The target is Spore-associated protein A from Xanthomonas, possibly a single domain of it.

Target sequence: MLFGLFGLAHAGAARADGCGGNLIDQKPVSIAGERVGELQLYYNSGNGKNCAVFAHLGSTRGKPLVTSVEVYVCKPNRTNCGVWQWDPWWDRDDGTYAYQAGPVRIDGRDKCVQAMGYLDYKGQTGVAVSGVHCR

Starting nanobody (VHH) binder, numbered sequentially rather than by an antibody scheme: QVQLVESGGGLVQPGGSLRLSCAASGFTMSKYFFNWYRQVPGQGLEWVTSILVNNQQFYADSVKGRFTVSRDNPKSTVSLQMNSLKPEDTGVYYCMARRIFGPPEFHWGQGTQVTVSS

Predicted complex (target, then binder):
């Protein structure tokens, strides 16, 4: 029986394995009127890291789909970090997954951080972008 | 192969408007995020705006409320409507496409000059 945290994962369909800390942002993605994925962003005060996953929801759980998640450091004092800014301070996971992309991590101490997630389903790409979270 | 070509730049008085166009040949538009950057004299390259595959739009604070980005996937174009232009908006405007899946690749146009001057 491996279910140590299995019961806790119920709320977390949304709660991603491999991210420690507290959930600080959630952004759902809908395709064709169905909620099919969710970007989740965490902060762990014990190690100062932000962690992100993009979880499949509903009909996409268990379906191998092209899925990506990334987390990156923003320039200070922005309400939006120019989400396409190339910056060596980022982490990304991209592949064909059945349940989630990630976890991905970055040091969030004294930084502003943002995450993005993507899911390709039914010929459309769903996108979620977190808020900017500063420490 | 892929190519981005910007057009619509020119000379305009303060308070005026311009509409830039980015023709994106060879792209599967639904697989790319599109961006506008500008090179301002005496400064580095500055991010202006981005438009996602789902048409969600993001703007630099300096242009919010004055600029509007749009995309027309059937016509393979991305546009930037620039209103209430200021001298500080003077620069070379570049269209940039980023691939959304797989290794990041960045494709740049050659730019179009915008000059805001009395």

Every structure and every effect on binding described here is a computed prediction, presumably a reasonable guess but never a measurement.

What does N35K, in the binder's CDR1, do to the starting design? It brings a large predicted loss. Asn35 has no steady contact with the target, yet with lysine there the binder can no longer be placed with confidence. Lost contacts cannot explain this, though a long, charged side chain may be hard to accommodate here.

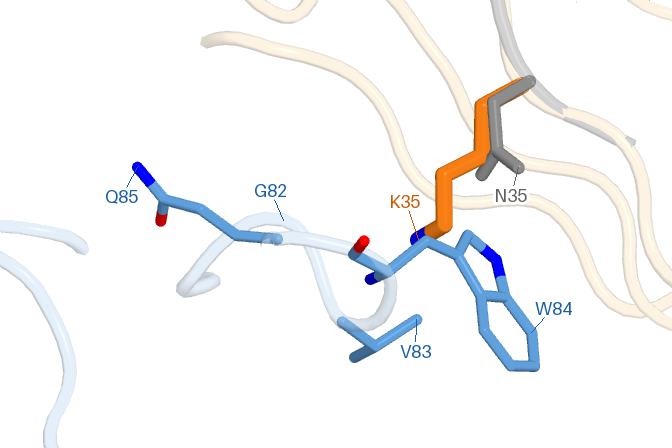
N35K laid onto the starting pose near target Gly82, Val83, Trp84 and Gln85, with the old side chain in gray, the new one in orange and target residues in blue. Here and below, any dashes link polar atoms that lie close in one sampled model; the text follows the consensus of the predictions, so the two can differ.

How does L52Y, in CDR2, compare with the starting design? It is predicted to destabilize the complex. Leu52 rests against the target's Met116, and tyrosine keeps that contact while also reaching Tyr118, Val127 and Val129. However, the binder's Phe101 loses touch with target Thr67. The larger ring may shift the binder slightly, a reminder that touching more of the target need not mean fitting it better.

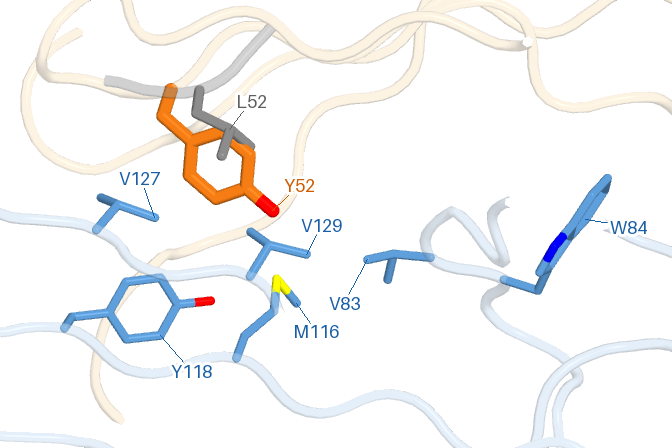
L52Y with target Met116, Tyr118, Val127 and Val129.

What follows from R98S, in CDR3? The mutant shows a large predicted loss. Arg98 forms a salt bridge with the target's Glu70, although it also lies near the like charge of target Arg92. Serine is short and neutral and holds no steady contact, and the binder's Phe101 again comes away from Thr67. What the arginine contributes appears to outweigh any repulsion it suffers.

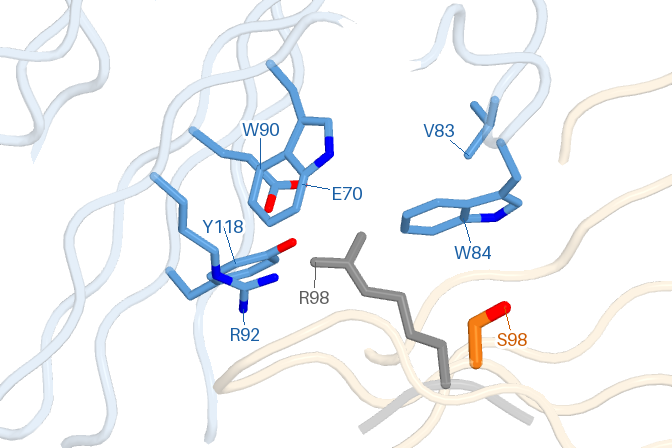
R98S with target Glu70, Trp84, Trp90 and Arg92.

And I100G, further along CDR3? This edit is predicted to destabilize the complex severely. Ile100 makes a backbone hydrogen bond to the target's Arg92 and lies against Thr125. Glycine keeps the bond but has no side chain to pack. Nearby, the binder's Phe101 loses Thr67 and its Gly102 loses a backbone hydrogen bond to target Asp94, which suggests that a side chain at position 100 helps hold the loop in shape.

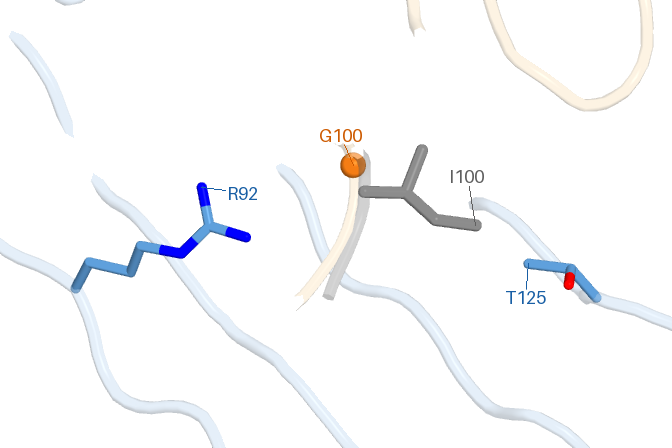
I100G with target Arg92 and Thr125.

How does the starting design respond to N54D, in CDR2? The result is a predicted gain, and this mutant becomes the running best. Aspartate is nearly the same shape as asparagine and sits against the target's Val127 just as before. What is new is a hydrogen bond from the binder's Gln56 to the backbone of Val127. No salt bridge appears, so the benefit may come indirectly from how the CDR2 loop settles.

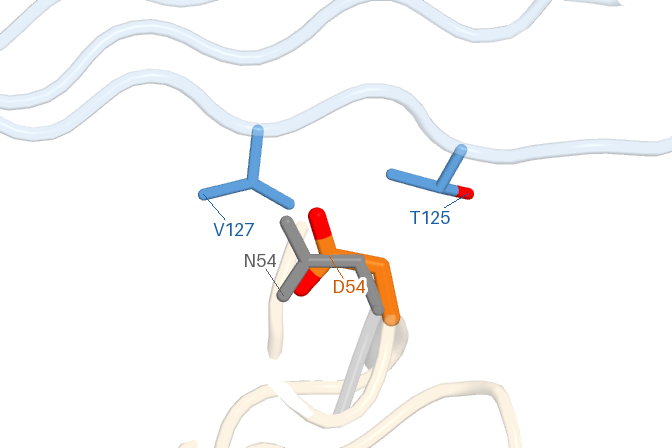
N54D with target Thr125 and Val127.

What happens when F58L/F106K, in CDR2 and CDR3, is added to the running best? The pair is predicted to stabilize the complex, and both edits are carried forward. Phe58 lies on the target's Val129, whereas Leu58 meets Asn80. Phe106 only grazes target Trp86 and Trp90, while Lys106 packs against Trp86, as a lysine's long chain can against an aromatic ring. The binder's Asp61 and Lys64 also gain hydrogen bonds to target Thr79, the former to its backbone, although Arg98 stops packing on target Trp90. Neither edit is tested alone, so the credit cannot be divided.

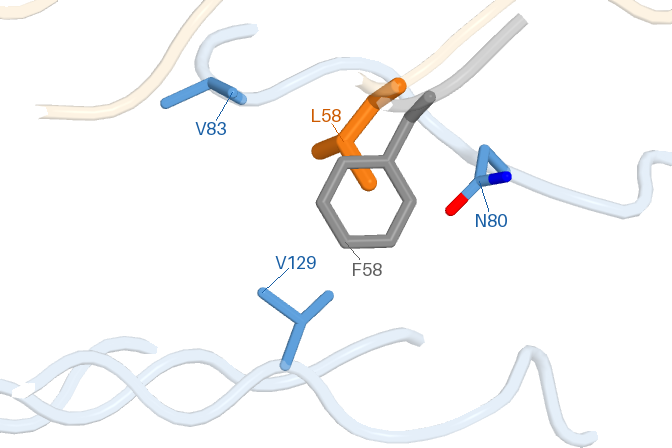
F58L with target Asn80, Val83 and Val129.

Where does S50G/F101Y, in CDR2 and CDR3, stand against the running best? It is a large predicted loss. Ser50 only brushes the target's Val83, and glycine makes no steady contact. Phe101 nestles among target Val66, Thr67, Ser68, Tyr118, Asp120 and Thr125, but tyrosine retains only Val66. The binder's contacts with Thr79 and Asn80 from positions 58, 61 and 64 also go, while Phe33 gains target Met116 and Arg98 a hydrogen bond to Tyr118. The added hydroxyl may not fit where the phenyl ring sits, but this mutant cannot separate the two edits.

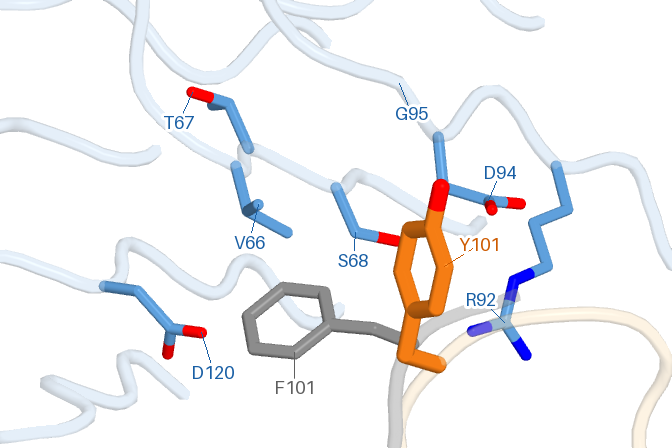
F101Y with target Val66, Thr67, Ser68 and Asp120.

What is the effect of R98D/P103L, both in CDR3? The complex is predicted to be much less stable. In the running best, Arg98 pairs with the target's Glu70, hydrogen bonds to Tyr72 and leans on Trp84. Aspartate gives all this up, scarcely reaching Gln85, and carries the same charge as Glu70. Pro103 has only glancing contact with target Arg92, and leucine has no steady partner. The same Thr79 and Asn80 contacts are lost, though the binder's Tyr59 gains a backbone hydrogen bond to Asn80. Given R98S, losing the arginine is a likely cause, but removing a rigid proline could contribute.

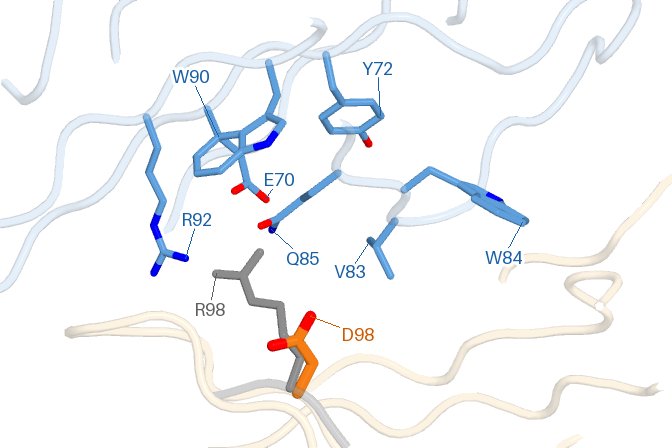
R98D with target Glu70, Tyr72, Trp84 and Gln85.

How does L58M/R98F fare? It is predicted to destabilize the complex, though less than the previous mutant. Position 58 moves from the target's Asn80 to Val129, and the binder's Asp61 and Lys64 let go of Thr79. Phe98 packs against target Trp84 and Trp90 but can form neither the salt bridge to Glu70 nor the hydrogen bond to Tyr72. Aromatic packing may replace part of what arginine supplies, although the methionine's share in the result is unknown.

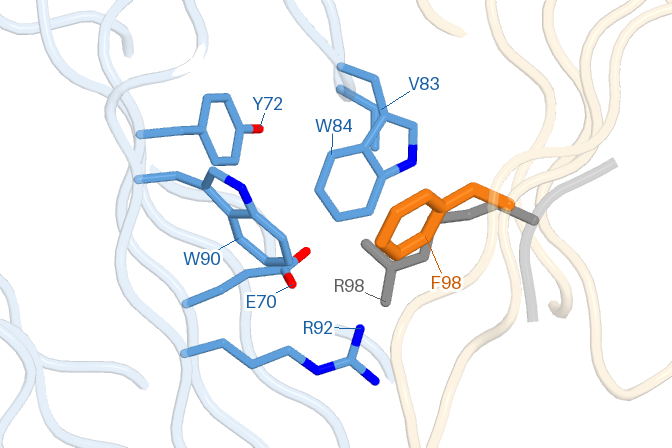
R98F with target Glu70, Tyr72, Trp84 and Trp90.

What comes of I100T/P103V, in CDR3? The outcome is a large predicted loss. Before the edits, Ile100 bonds through its backbone to the target's Arg92, and Pro103 just grazes the same residue. Afterwards there is no reliable pose from which to read contacts. Threonine puts a polar hydroxyl into a hydrophobic side chain and valine removes proline's restraint on the backbone, so either could unsettle the loop.

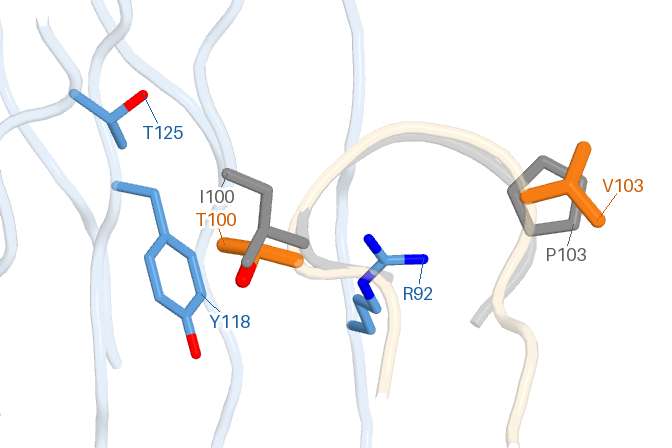
I100T/P103V laid onto the running best's pose, with target Arg92, Tyr118 and Thr125.

What does F33I, in CDR1, do? Predicted binding is essentially unchanged, and the running best keeps its phenylalanine. Phe33 touches the target's Val83 and Tyr118, while isoleucine holds on to Tyr118 alone. An aromatic ring seems dispensable here if a fairly large hydrophobic side chain takes its place.

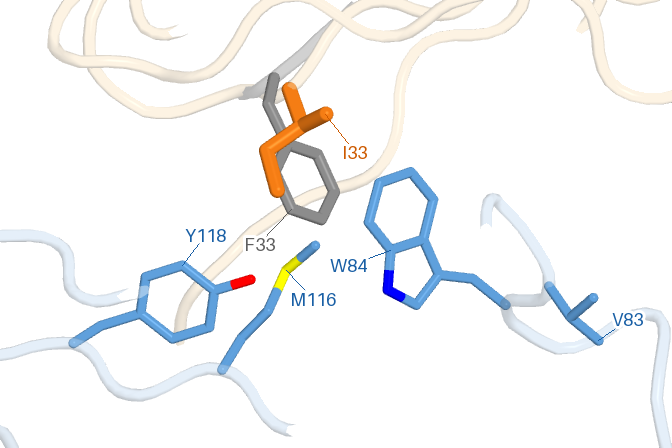
F33I with target Val83, Trp84, Met116 and Tyr118.

How does I100V compare with the running best? It gives a predicted gain and is carried forward. Valine keeps the backbone hydrogen bond to the target's Arg92 and packs against Tyr118, which isoleucine does not do in the preceding design. Being one carbon smaller but still branched and hydrophobic, it may let the loop seat more snugly. The gain comes even though the binder's Trp47 and Leu58 leave target Asn80 and its Asp61 loses the bond to Thr79.

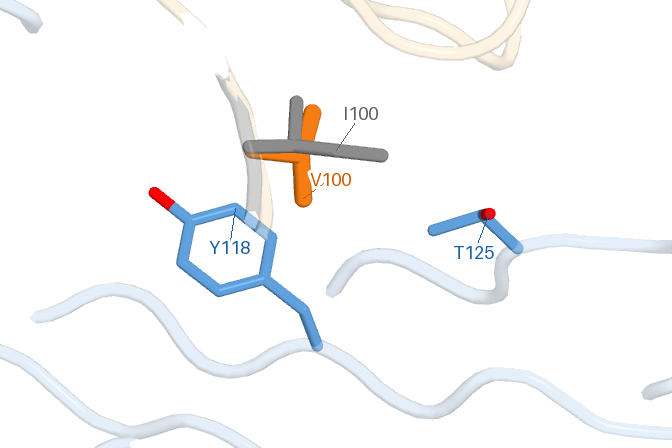
I100V with target Tyr118 and Thr125.

With Val100 in place, what does F33V do? It is predicted to destabilize the complex. Phe33 now makes only light contact with the target's Tyr118, and valine has no steady contact at all. The binder's Trp47 and Leu58 return to target Asn80 and its Asp61 touches Thr79, without rescuing the mutant. Since isoleucine is tolerated in the earlier background, valine may simply be too small, though so faint a lost contact explains little.

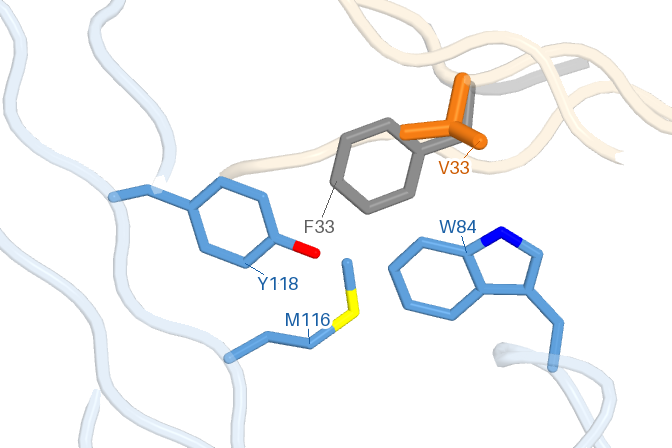
F33V with target Trp84, Met116 and Tyr118.

What about F101Y on its own? The predicted loss is large. In the running best, Phe101 is surrounded by the target's Val66, Thr67, Ser68, Tyr118, Leu119, Asp120 and Thr125, whereas the tyrosine mutant has no dependable pose. A single hydroxyl is thus enough, probably because the site lacks room or a bonding partner for it. This edit could also account for the result of S50G/F101Y.

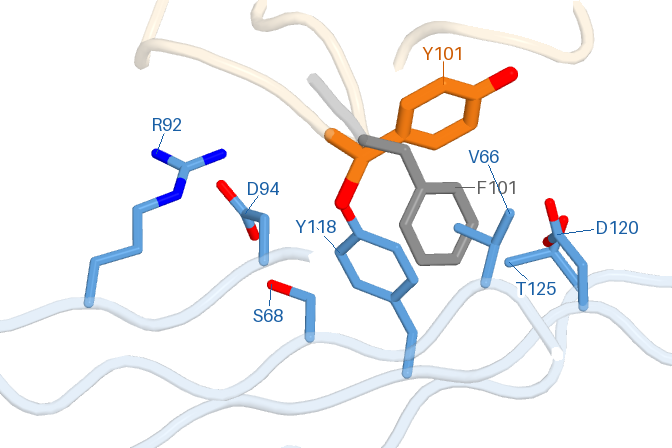
F101Y with target Val66, Ser68, Tyr118, Asp120 and Thr125.

How does the running best take R98N/K106L, in CDR3? The pair is predicted to destabilize the complex greatly. Arg98 starts with its salt bridge to the target's Glu70, and Lys106 now only skims Trp84, Gln85 and Trp86. With both positive charges removed, the binder's position becomes uncertain. Asparagine cannot form a salt bridge, so the result agrees with the other replacements of Arg98, but a contribution from Leu106 cannot be excluded.

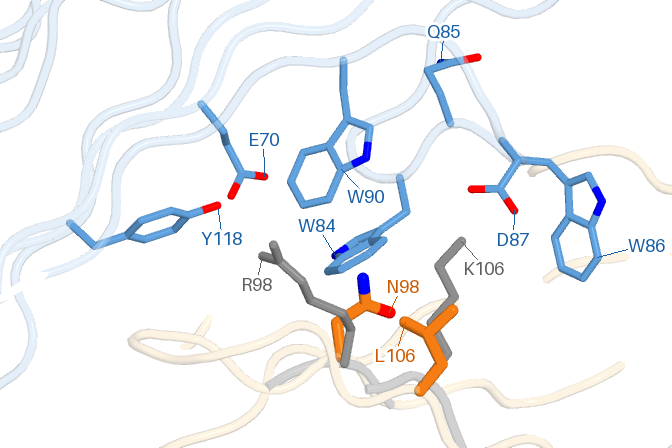
R98N/K106L laid onto the running best's pose, with target Glu70, Trp84, Gln85, Trp86 and Trp90.

What results from G102F, in CDR3? It is a predicted loss. Gly102 makes backbone hydrogen bonds to the target's Arg92 and Asp94, and phenylalanine trades them for packing against Asp94. The binder's Trp47 gains target Asn80 and its Arg98 bonds to Tyr118, but these do not compensate. Glycine probably permits a close approach or a backbone shape that a bulky residue cannot match.

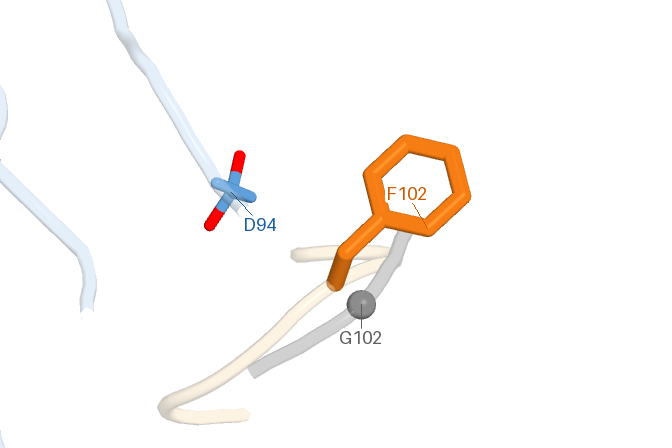
G102F with target Asp94.

And what of N35S/V100K, in CDR1 and CDR3? The mutant is predicted to be far less stable in complex. Asn35 has no steady partner on the target, while Val100 bonds through its backbone to target Arg92 and packs against Tyr118. After the edits, no trustworthy pose emerges. Lysine brings length and a positive charge close to Arg92, a plausible cause, but N35K has shown that position 35 can matter too.

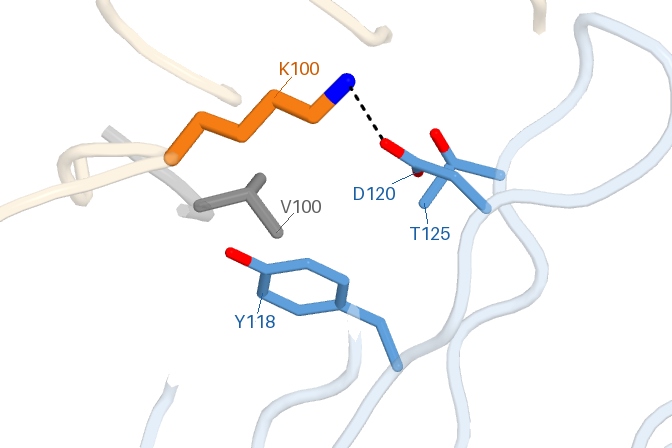
V100K laid onto the running best's pose, with target Tyr118, Asp120 and Thr125.

The best design overall carries N54D/F58L/I100V/F106K. It shows a large predicted gain over the start, and its interface is modelled with confidence.

Final binder sequence: QVQLVESGGGLVQPGGSLRLSCAASGFTMSKYFFNWYRQVPGQGLEWVTSILVDNQQLYADSVKGRFTVSRDNPKSTVSLQMNSLKPEDTGVYYCMARRVFGPPEKHWGQGTQVTVSS

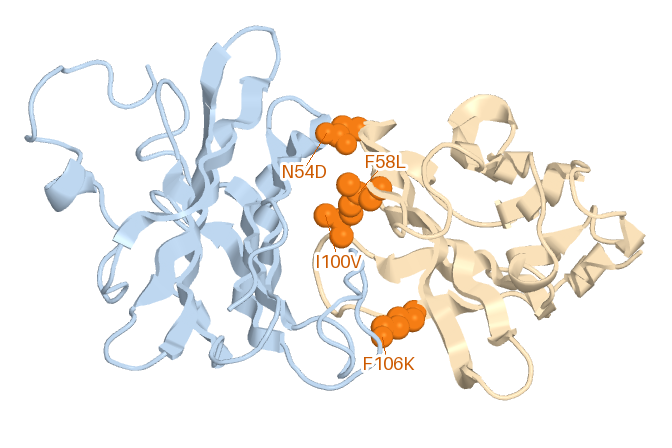
The whole final complex, with the target in pale blue, the binder in pale orange and the side chains that differ from the start as orange spheres.

The predictions favor a binder anchored by CDR3. They call for arginine at 98 to pair with the target's Glu70, a compact hydrophobic valine at 100 against Tyr118, phenylalanine at 101 in the site lined by Val66, Ser68, Tyr118 and Thr125, and glycine at 102 for backbone bonds to Arg92 and Asp94. The binder's Pro104 adds packing on target Trp90.

Around this core, the binder's Leu52, Val53, Asp54 and Leu58 cover target Met116, Thr125, Val127 and Val129, respectively, and its Gln56 bonds to the Val127 backbone. Leu58 and Lys106 are supported only as a pair, and position 33 appears to need a hydrophobic residue larger than valine. From the framework, Tyr37 and Trp108 meet target Trp84 and Trp86, Trp47 covers Cys81 and Gly82, and Leu45 makes a backbone bond to Lys75, though none of these binder positions is varied.

The predictions argue against replacing the binder's Arg98, putting tyrosine at 52 or 101, adding bulk at 102, or placing glycine at 100 or lysine at 35. Polar residues at 100 and replacements of Pro103 also look risky, but they are seen only in double mutants. Contacts with the target's Thr79 and Asn80 come and go without tracking the outcome, so they seem a poor trade for any loss of fit in CDR3.